# A minibinder against a HigA family antidote protein

The starting design is a helical minibinder of 81 residues that lays its second helix across the target, an addiction module antidote protein of the HigA family from Thermodesulfobacteriota.

Target sequence, possibly a single domain of the protein: MSKLKPITPGEILLEEFLKPMGLSQYRLAKEVGVPAQRISEIVAGKRSITADTDLRLCKFFGLSNGYWLRAQAAHDTEVAERKMGRVLTKIKPWTTVMAQQSAENDALDQRAS

Starting design: SEEEKEKLRDEIREALAEALEKYKKKHKEDVNVLEVVSFVSRLLRADDPSALKKVLERLRKGDEELVRALIEKYRREELGQ

Folding the sequences together gives this model.
Amino acid sequence: MSKLKPITPGEILLEEFLKPMGLSQYRLAKEVGVPAQRISEIVAGKRSITADTDLRLCKFFGLSNGYWLRAQAAHDTEVAERKMGRVLTKIKPWTTVMAQQSAENDALDQRAS
Amino acid sequence: SEEEKEKLRDEIREALAEALEKYKKKHKEDVNVLEVVSFVSRLLRADDPSALKKVLERLRKGDEELVRALIEKYRREELGQ
């Protein structure tokens, strides 16, 4: 099977909070004091979550602060990884860089002795 | 079916929330019940009804090892702990 699309924080909000609780987007917007269009755009994946919005949602649902920002970061990182596969393979971890440099230095030292 | 899966996931959400509340009180575990329920519900989206029924049965029987494993998985995968 192909990989599933990464889940957006808006999809989490809709599918795992609003729908199971029987809570409308309009009612949520009223309870957390934001325009209803902000909630609808977040659910649709058209608006990123700010710290202000994260805190309002976390307070309302009783979640740990940063819950929605962490979900957004996970989504954005996964999307980027899927697009950047070959770019990332060209970047050597620092430990690899240093190990190669040490091996080259050791080889040169052996020749000079 | 998709309708059967959704019904099973709803039942799992309810059973898991109850099991987590009991586990939290018994062991004085610092865990956010709704966060773990949401995580597990998302984790189970791809599972077939047979797997979902097994999870539901274990939760309803009070399987504390399953509850602990799900909390640890949540902490590892979502919180980086």

On the binder's helix 2, Leu34 rests against target Phe17 and Leu63, while Glu35 hydrogen bonds to the backbone and side chain of target Ser64 and leans on Tyr67. Binder Ser38 touches target Phe17, Ser41 hydrogen bonds to target Glu16, and Arg42 lies over target Ile7, Ile12 and Glu16. Ser38 and Arg42 also hydrogen bond to target Tyr67.

From the preceding loop, binder Asn32 hydrogen bonds to the backbone of target Gly62. Arg13, on binder helix 1, forms a salt bridge with target Glu16 and lies against Pro20.

All structures and effects described here are computed predictions, not measurements. Each mutant is compared with the parent, meaning the best design up to that point, and all substitutions are in the binder.

## 1. Leu34 to Lys and Ser38 to Ala

Predicted affinity increases with these two helix 2 substitutions, and the mutant becomes the parent. Position 34 trades its hydrophobic contact with target Phe17 and Leu63 for a hydrogen bond to the backbone of Phe61. Lysine suits that role, having a long reach and an amine that can donate to a carbonyl.

Ala38 keeps the contact with target Phe17 and adds one with Glu16, while the hydrogen bonds from binder positions 38 and 42 to target Tyr67 disappear. A small, nonpolar, helix-favoring residue may fit beside Phe17 better than serine does, but the gain cannot be assigned to either substitution alone.

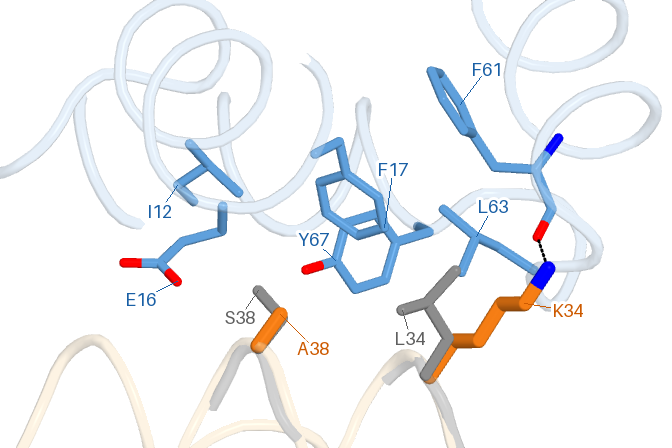
Leu34 to Lys and Ser38 to Ala near target Glu16, Phe17, Phe61, Leu63 and Tyr67, with old side chains in gray, new ones in orange and target residues in blue. Throughout, dashed lines are the polar contacts of just the one model drawn; the text counts only contacts that most of the models share.

## 2. Lys34 to Ile and Leu79 to Tyr

This pair decreases predicted affinity, so the parent stays. Ile34 rests on target Leu63 but cannot make the hydrogen bond to the Phe61 backbone, and binder Ala38 loses its contact with target Glu16. On helix 4, Leu79 only grazes target Arg70, and tyrosine does little more, brushing Ser64 and Arg70. The branched isoleucine may sit less comfortably on helix 2, although the tyrosine could share the cost.

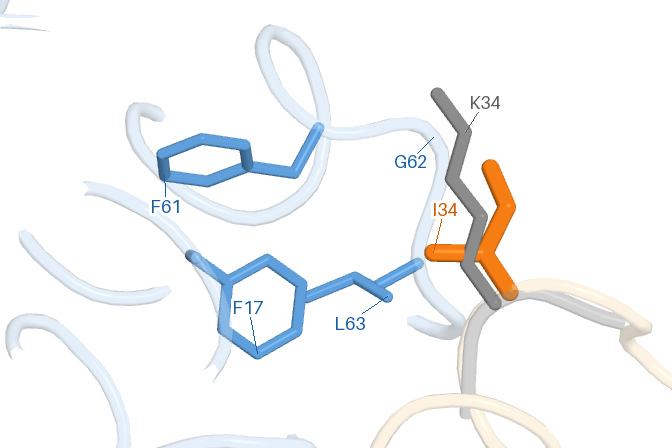
Lys34 to Ile, with target Phe17, Phe61, Gly62 and Leu63.

## 3. Lys34 to Leu and Leu79 to Pro

Predicted affinity is about the same, and neither substitution is kept. The restored Leu34 gives up the hydrogen bond to target Phe61 and makes only light contact with Phe17, Phe61 and Leu63. Pro79, like the leucine it replaces, scarcely reaches target Arg70. Unless the proline hides a loss, the lysine's hydrogen bond is dispensable, which suggests that Ala38 contributes to the gain in mutant 1.

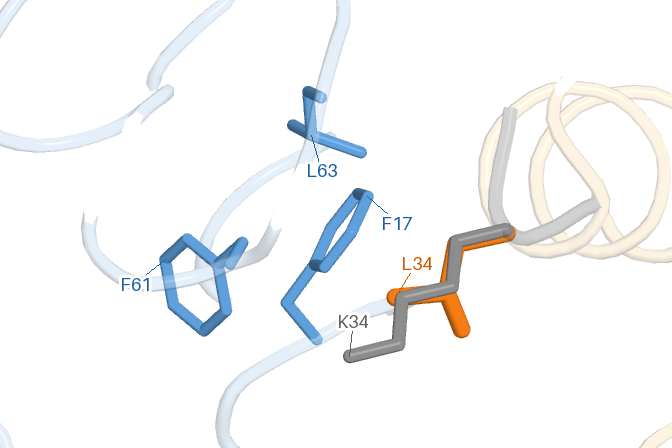
Lys34 to Leu, with target Phe17, Phe61 and Leu63.

## 4. Glu35 to Asp and Ala38 to Leu

Predicted affinity decreases sharply, and the mutant is dropped. It has no reliable modelled position on the target, so explanations must come from the parent's contacts. There, Glu35 lies across target Leu63 and Tyr67 while hydrogen bonding to Ser64. Aspartate keeps the charge but is one methylene shorter and may not reach. Leucine, meanwhile, could crowd the spot where Ala38 meets target Glu16 and Phe17.

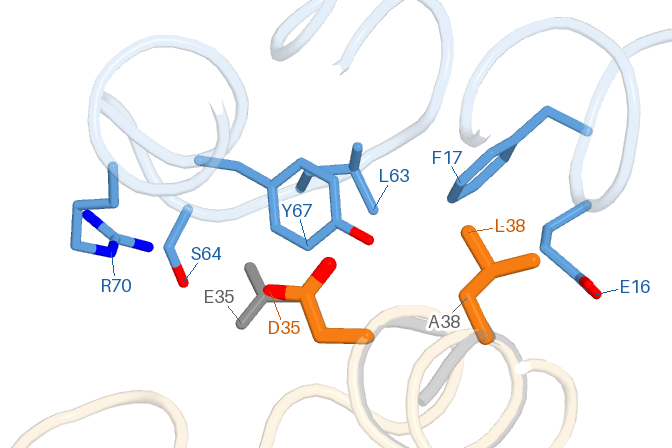
Glu35 to Asp and Ala38 to Leu, overlaid on the parent's pose near target Glu16, Phe17, Leu63, Ser64 and Tyr67.

## 5. Arg9 to Phe and Arg45 to Asn

A large decrease in predicted affinity follows, and the parent is retained. In the parent, Arg9 on helix 1 forms a salt bridge with target Glu16, which phenylalanine cannot supply. Arg45 on helix 2 has no consistent partner, though its charge may help near the acidic Glu15 and Glu16 of the target. The mutant cannot be placed with confidence, and the loss of positive charge facing this patch is a plausible cause.

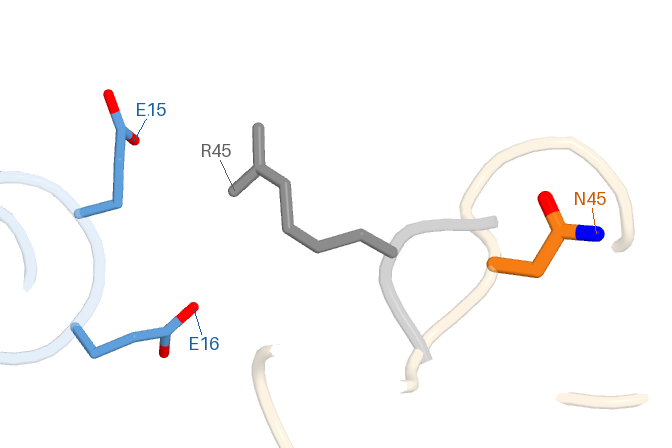
Arg45 to Asn, overlaid on the parent's pose near target Glu15 and Glu16.

## 6. Arg13 to Lys and Glu35 to Arg

Here predicted affinity decreases steeply, and both substitutions are discarded. No dependable complex emerges. Lysine keeps the charge that Arg13 offers target Glu16, but lacks the broad guanidinium group and may cover Pro20 less well. The change at position 35 is more drastic: it replaces the hydrogen bond acceptor serving target Ser64 with a donor, and puts a positive charge near target Arg70. Either could be responsible.

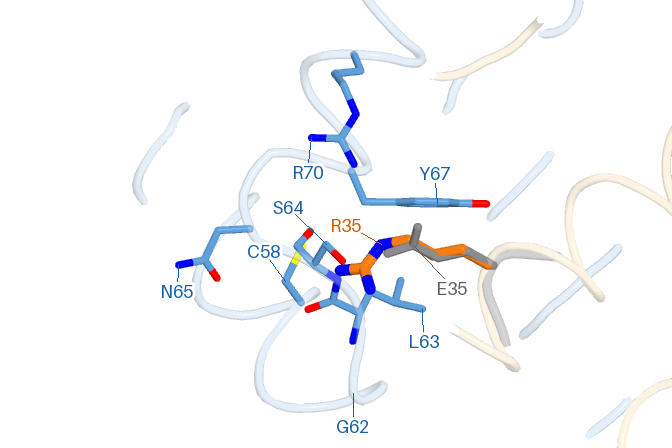
Glu35 to Arg, overlaid on the parent's pose near target Leu63, Ser64, Tyr67 and Arg70.

## 7. Arg13 to Trp and Ser41 to Asp

The mutant shows a large decrease in predicted affinity and is set aside. Its binding mode is unresolved, but both substitutions remove a partner of target Glu16. Tryptophan might still cover target Pro20, yet it cannot form the salt bridge. Aspartate replaces the serine's hydrogen-bonding hydroxyl with a negative charge that would probably repel the glutamate.

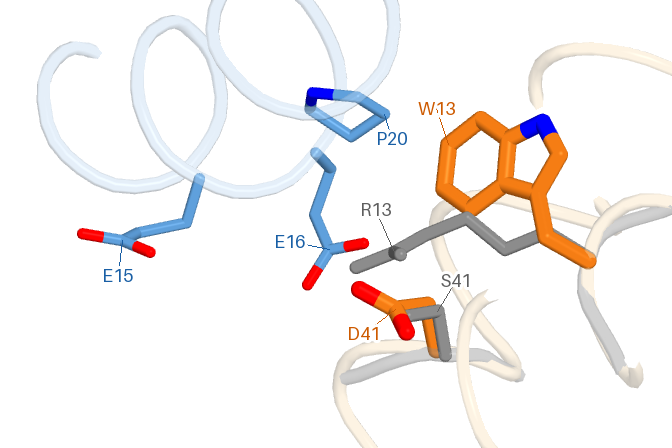
Arg13 to Trp and Ser41 to Asp, overlaid on the parent's pose near target Glu15, Glu16 and Pro20.

## 8. Ala38 to Phe and Arg42 to Tyr

With these two aromatics, predicted affinity decreases greatly, and the parent stands. The model gives no trustworthy arrangement of the two proteins. Phenylalanine probably needs more room than Ala38 has against target Glu16 and Phe17, as suspected for leucine in mutant 4. Tyrosine also lacks the flexible, positively charged chain that Arg42 drapes over target Ile7, Ile12 and Glu16, so bulk at position 38 may be only part of the cause.

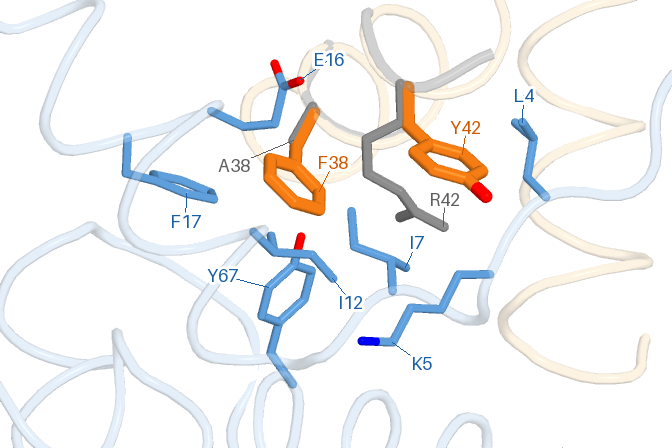
Ala38 to Phe and Arg42 to Tyr, overlaid on the parent's pose near target Ile7, Ile12, Glu16, Phe17 and Tyr67.

## 9. Leu43 to Lys and Leu70 to Phe

Predicted affinity increases, and both substitutions pass into the new parent. Neither position 43 on helix 2 nor position 70 on helix 4 holds a lasting contact with the target, before or after. The contacts therefore do not explain the gain, though a change in how the binder's own helices pack is possible.

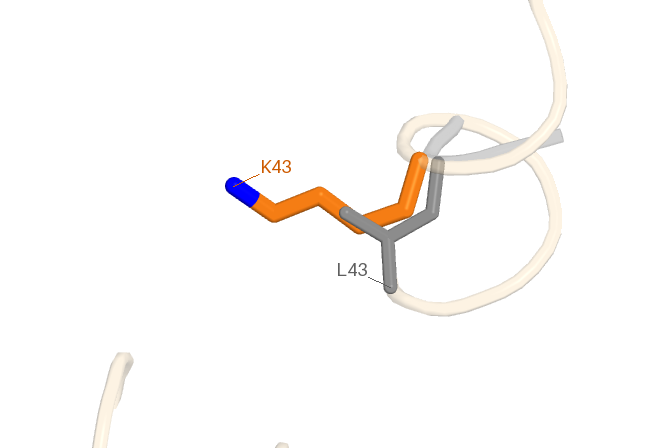
Leu43 to Lys, with no target residue close enough to show.

## 10. Lys22 to Glu and Lys28 to Gly

These substitutions leave predicted affinity essentially unchanged and are not carried forward. Position 22 is on helix 1 and position 28 is in the following loop, and neither engages the target in parent or mutant. Removing positive charge seems to matter little here, in contrast to the results near target Glu16.

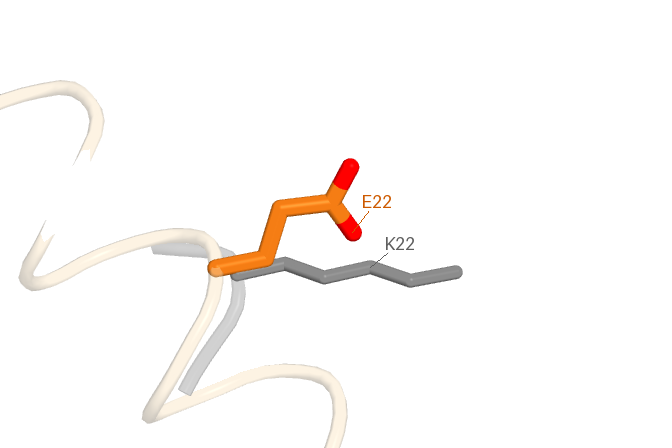
Lys22 to Glu, with no target residue close enough to show.

## 11. Lys34 to Met and Ser41 to His

Predicted affinity decreases for this mutant, leaving the parent in place. Met34 settles against target Phe17 and loses the hydrogen bond to Phe61. His41 keeps a hydrogen bond to target Glu16 and also presses against it. Elsewhere, binder Arg42 loses contact with Glu16, and binder Leu79 gains contact with target Arg70.

Since mutant 3 tolerates losing the Phe61 bond, crowding by the larger histidine is a reasonable suspect, but its effect is not separated from the methionine's.

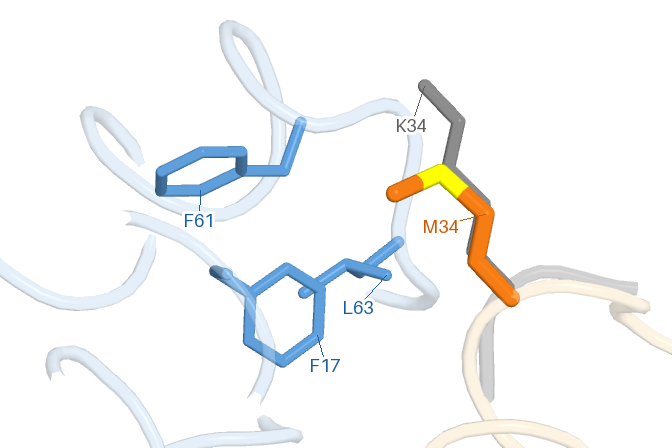
Lys34 to Met, with target Phe17, Phe61 and Leu63.

## 12. Asn32 to Thr and Glu35 to Asp

The result is a steep decrease in predicted affinity, and the mutant is not kept. It finds no convincing position on the target. In the parent, Asn32 and Glu35 together hold the target loop from Gly62 to Ser64, partly through backbone hydrogen bonds that depend on precise distance and angle. Both replacements have less reach. Asp35 also appears in mutant 4, but never alone.

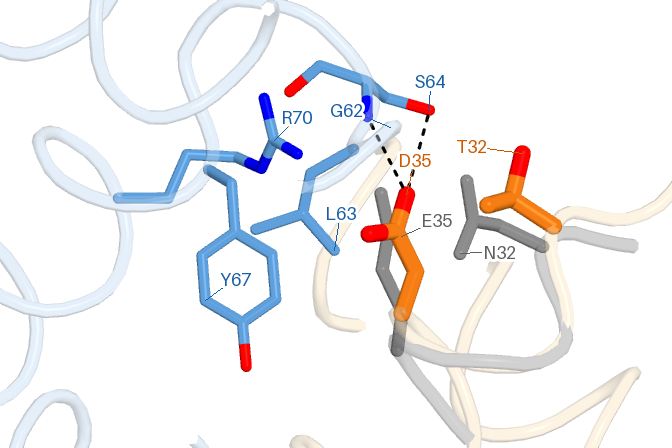
Asn32 to Thr and Glu35 to Asp, overlaid on the parent's pose near target Gly62, Leu63, Ser64 and Tyr67.

## 13. Asn32 to Thr and Ser41 to Lys

Predicted affinity decreases by a wide margin, so the parent continues. The placement of this mutant is also uncertain. Threonine may fail to reproduce the asparagine's hydrogen bond to the backbone of target Gly62, which would fit mutant 12 too. Lysine complements the charge of target Glu16, but may be too long for a site that serine already bridges.

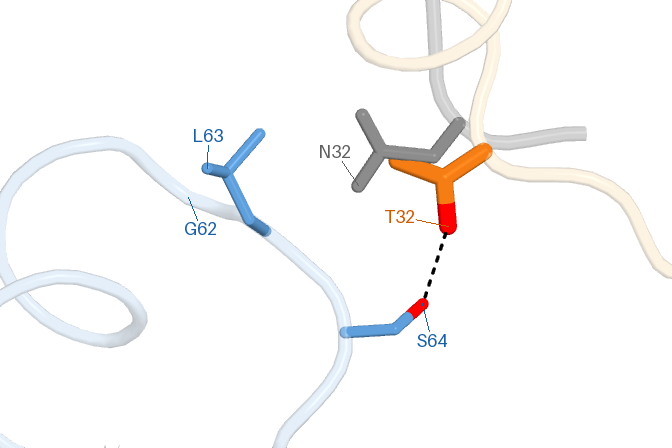
Asn32 to Thr, overlaid on the parent's pose near target Gly62, Leu63 and Ser64.

## 14. Glu29 to Val and Asp47 to Glu

This pair increases predicted affinity, and the mutant takes over as parent. Both positions lie in loops, one on each side of helix 2, and neither the old nor the new residues contact the target consistently. The interface offers no direct explanation. Altered loop shape or the removal of a negative charge might contribute.

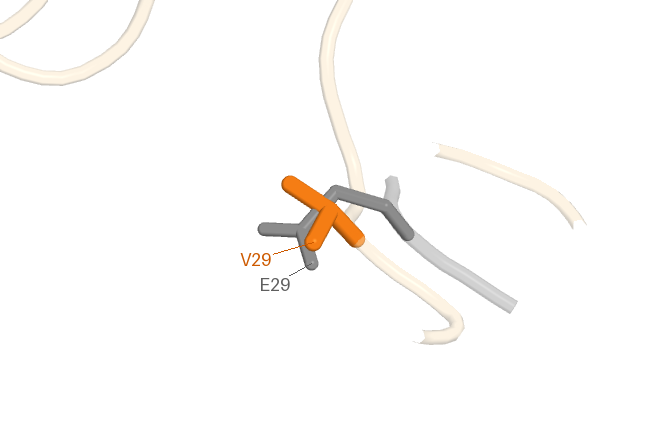
Glu29 to Val, with no target residue close enough to show.

## 15. Glu35 to Pro and Arg42 to Lys

Predicted affinity decreases markedly, with no credible complex, and the parent is unchanged. Proline cannot make the hydrogen bonds of Glu35 to target Ser64, and it constrains the backbone near the start of helix 2. Lysine preserves the charge of Arg42 but may cover less of target Ile7 and Ile12. The proline is the more disruptive change chemically, though the two are not tested separately.

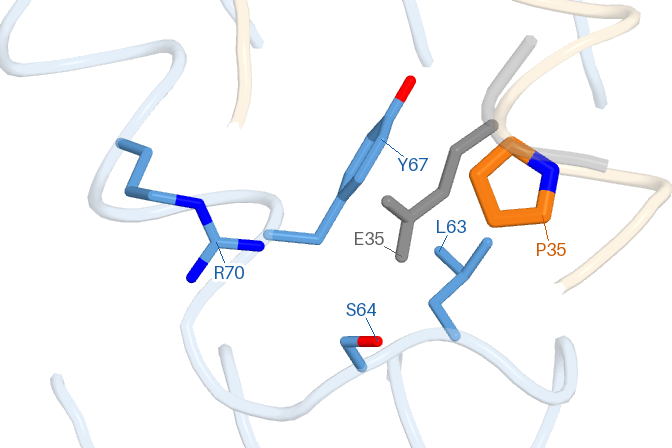
Glu35 to Pro, overlaid on the parent's pose near target Leu63, Ser64, Tyr67 and Arg70.

## 16. Asp10 to Asn and Glu14 to Lys

There is little change in predicted affinity, and these helix 1 substitutions are not adopted. Neither original residue has a regular partner on the target. Asn10 just brushes target Pro20, and Lys14 stays out of contact. Making this helix more positive apparently does little when the added charge has no acidic partner within reach.

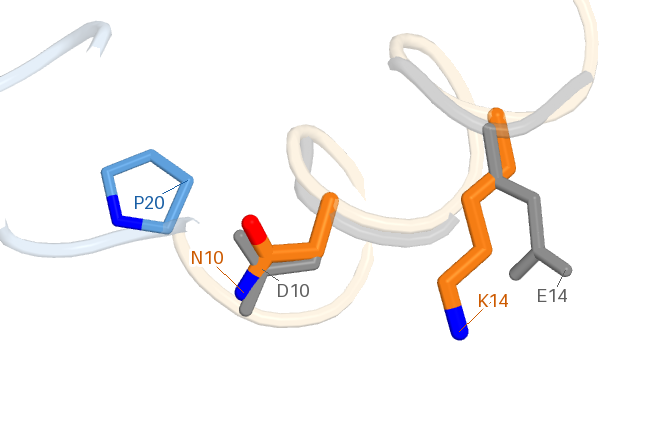
Asp10 to Asn and Glu14 to Lys, with target Pro20.

## The final design

The best design is mutant 14, whose predicted affinity is far higher than that of the start and whose interface is modelled with confidence. It carries Glu29 to Val, Leu34 to Lys, Ser38 to Ala, Leu43 to Lys, Asp47 to Glu and Leu70 to Phe.

Final sequence: SEEEKEKLRDEIREALAEALEKYKKKHKVDVNVKEVVAFVSRKLRAEDPSALKKVLERLRKGDEELVRAFIEKYRREELGQ

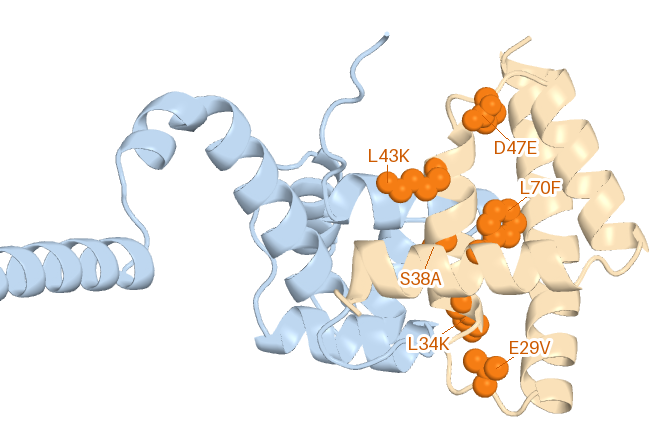
The final complex, with the target in pale blue, the binder in pale orange and side chains that differ from the start as orange spheres.

## What this target wants from a binder

The predictions favor positive charge and hydrogen bond donors around target Glu16. Binder Arg9 and Arg13 form salt bridges with it, and the small Ser41 adds a hydrogen bond. Arg13 also bonds to the backbone of target Glu15 and rests on Pro20. Binder Glu6 sits near the like charge of Glu15, a possible weakness that remains untested.

At the target loop from Gly62 to Ser64, the predictions favor polar side chains of the right length: Asn32 for the Gly62 backbone, and Glu35 for Ser64, with its carbon chain against Leu63 and Tyr67. Position 34 is more forgiving, since lysine bonds to the backbone of target Phe61 but leucine appears comparable. Position 38 seems to need a small residue such as alanine against target Phe17, and Arg42 supplies a long side chain over target Ile7 and Ile12.

The changes to avoid, on these predictions, are bulk at position 38, large or acidic residues at 41, and replacement of Asn32, Glu35 or the arginines at 9, 13 and 42, even by similar residues. Each is tested only alongside another substitution, so these individual preferences are inferences. Positions outside the interface also deserve attention, since the pairs at 43 and 70 and at 29 and 47 increase predicted affinity without any lasting contact with the target.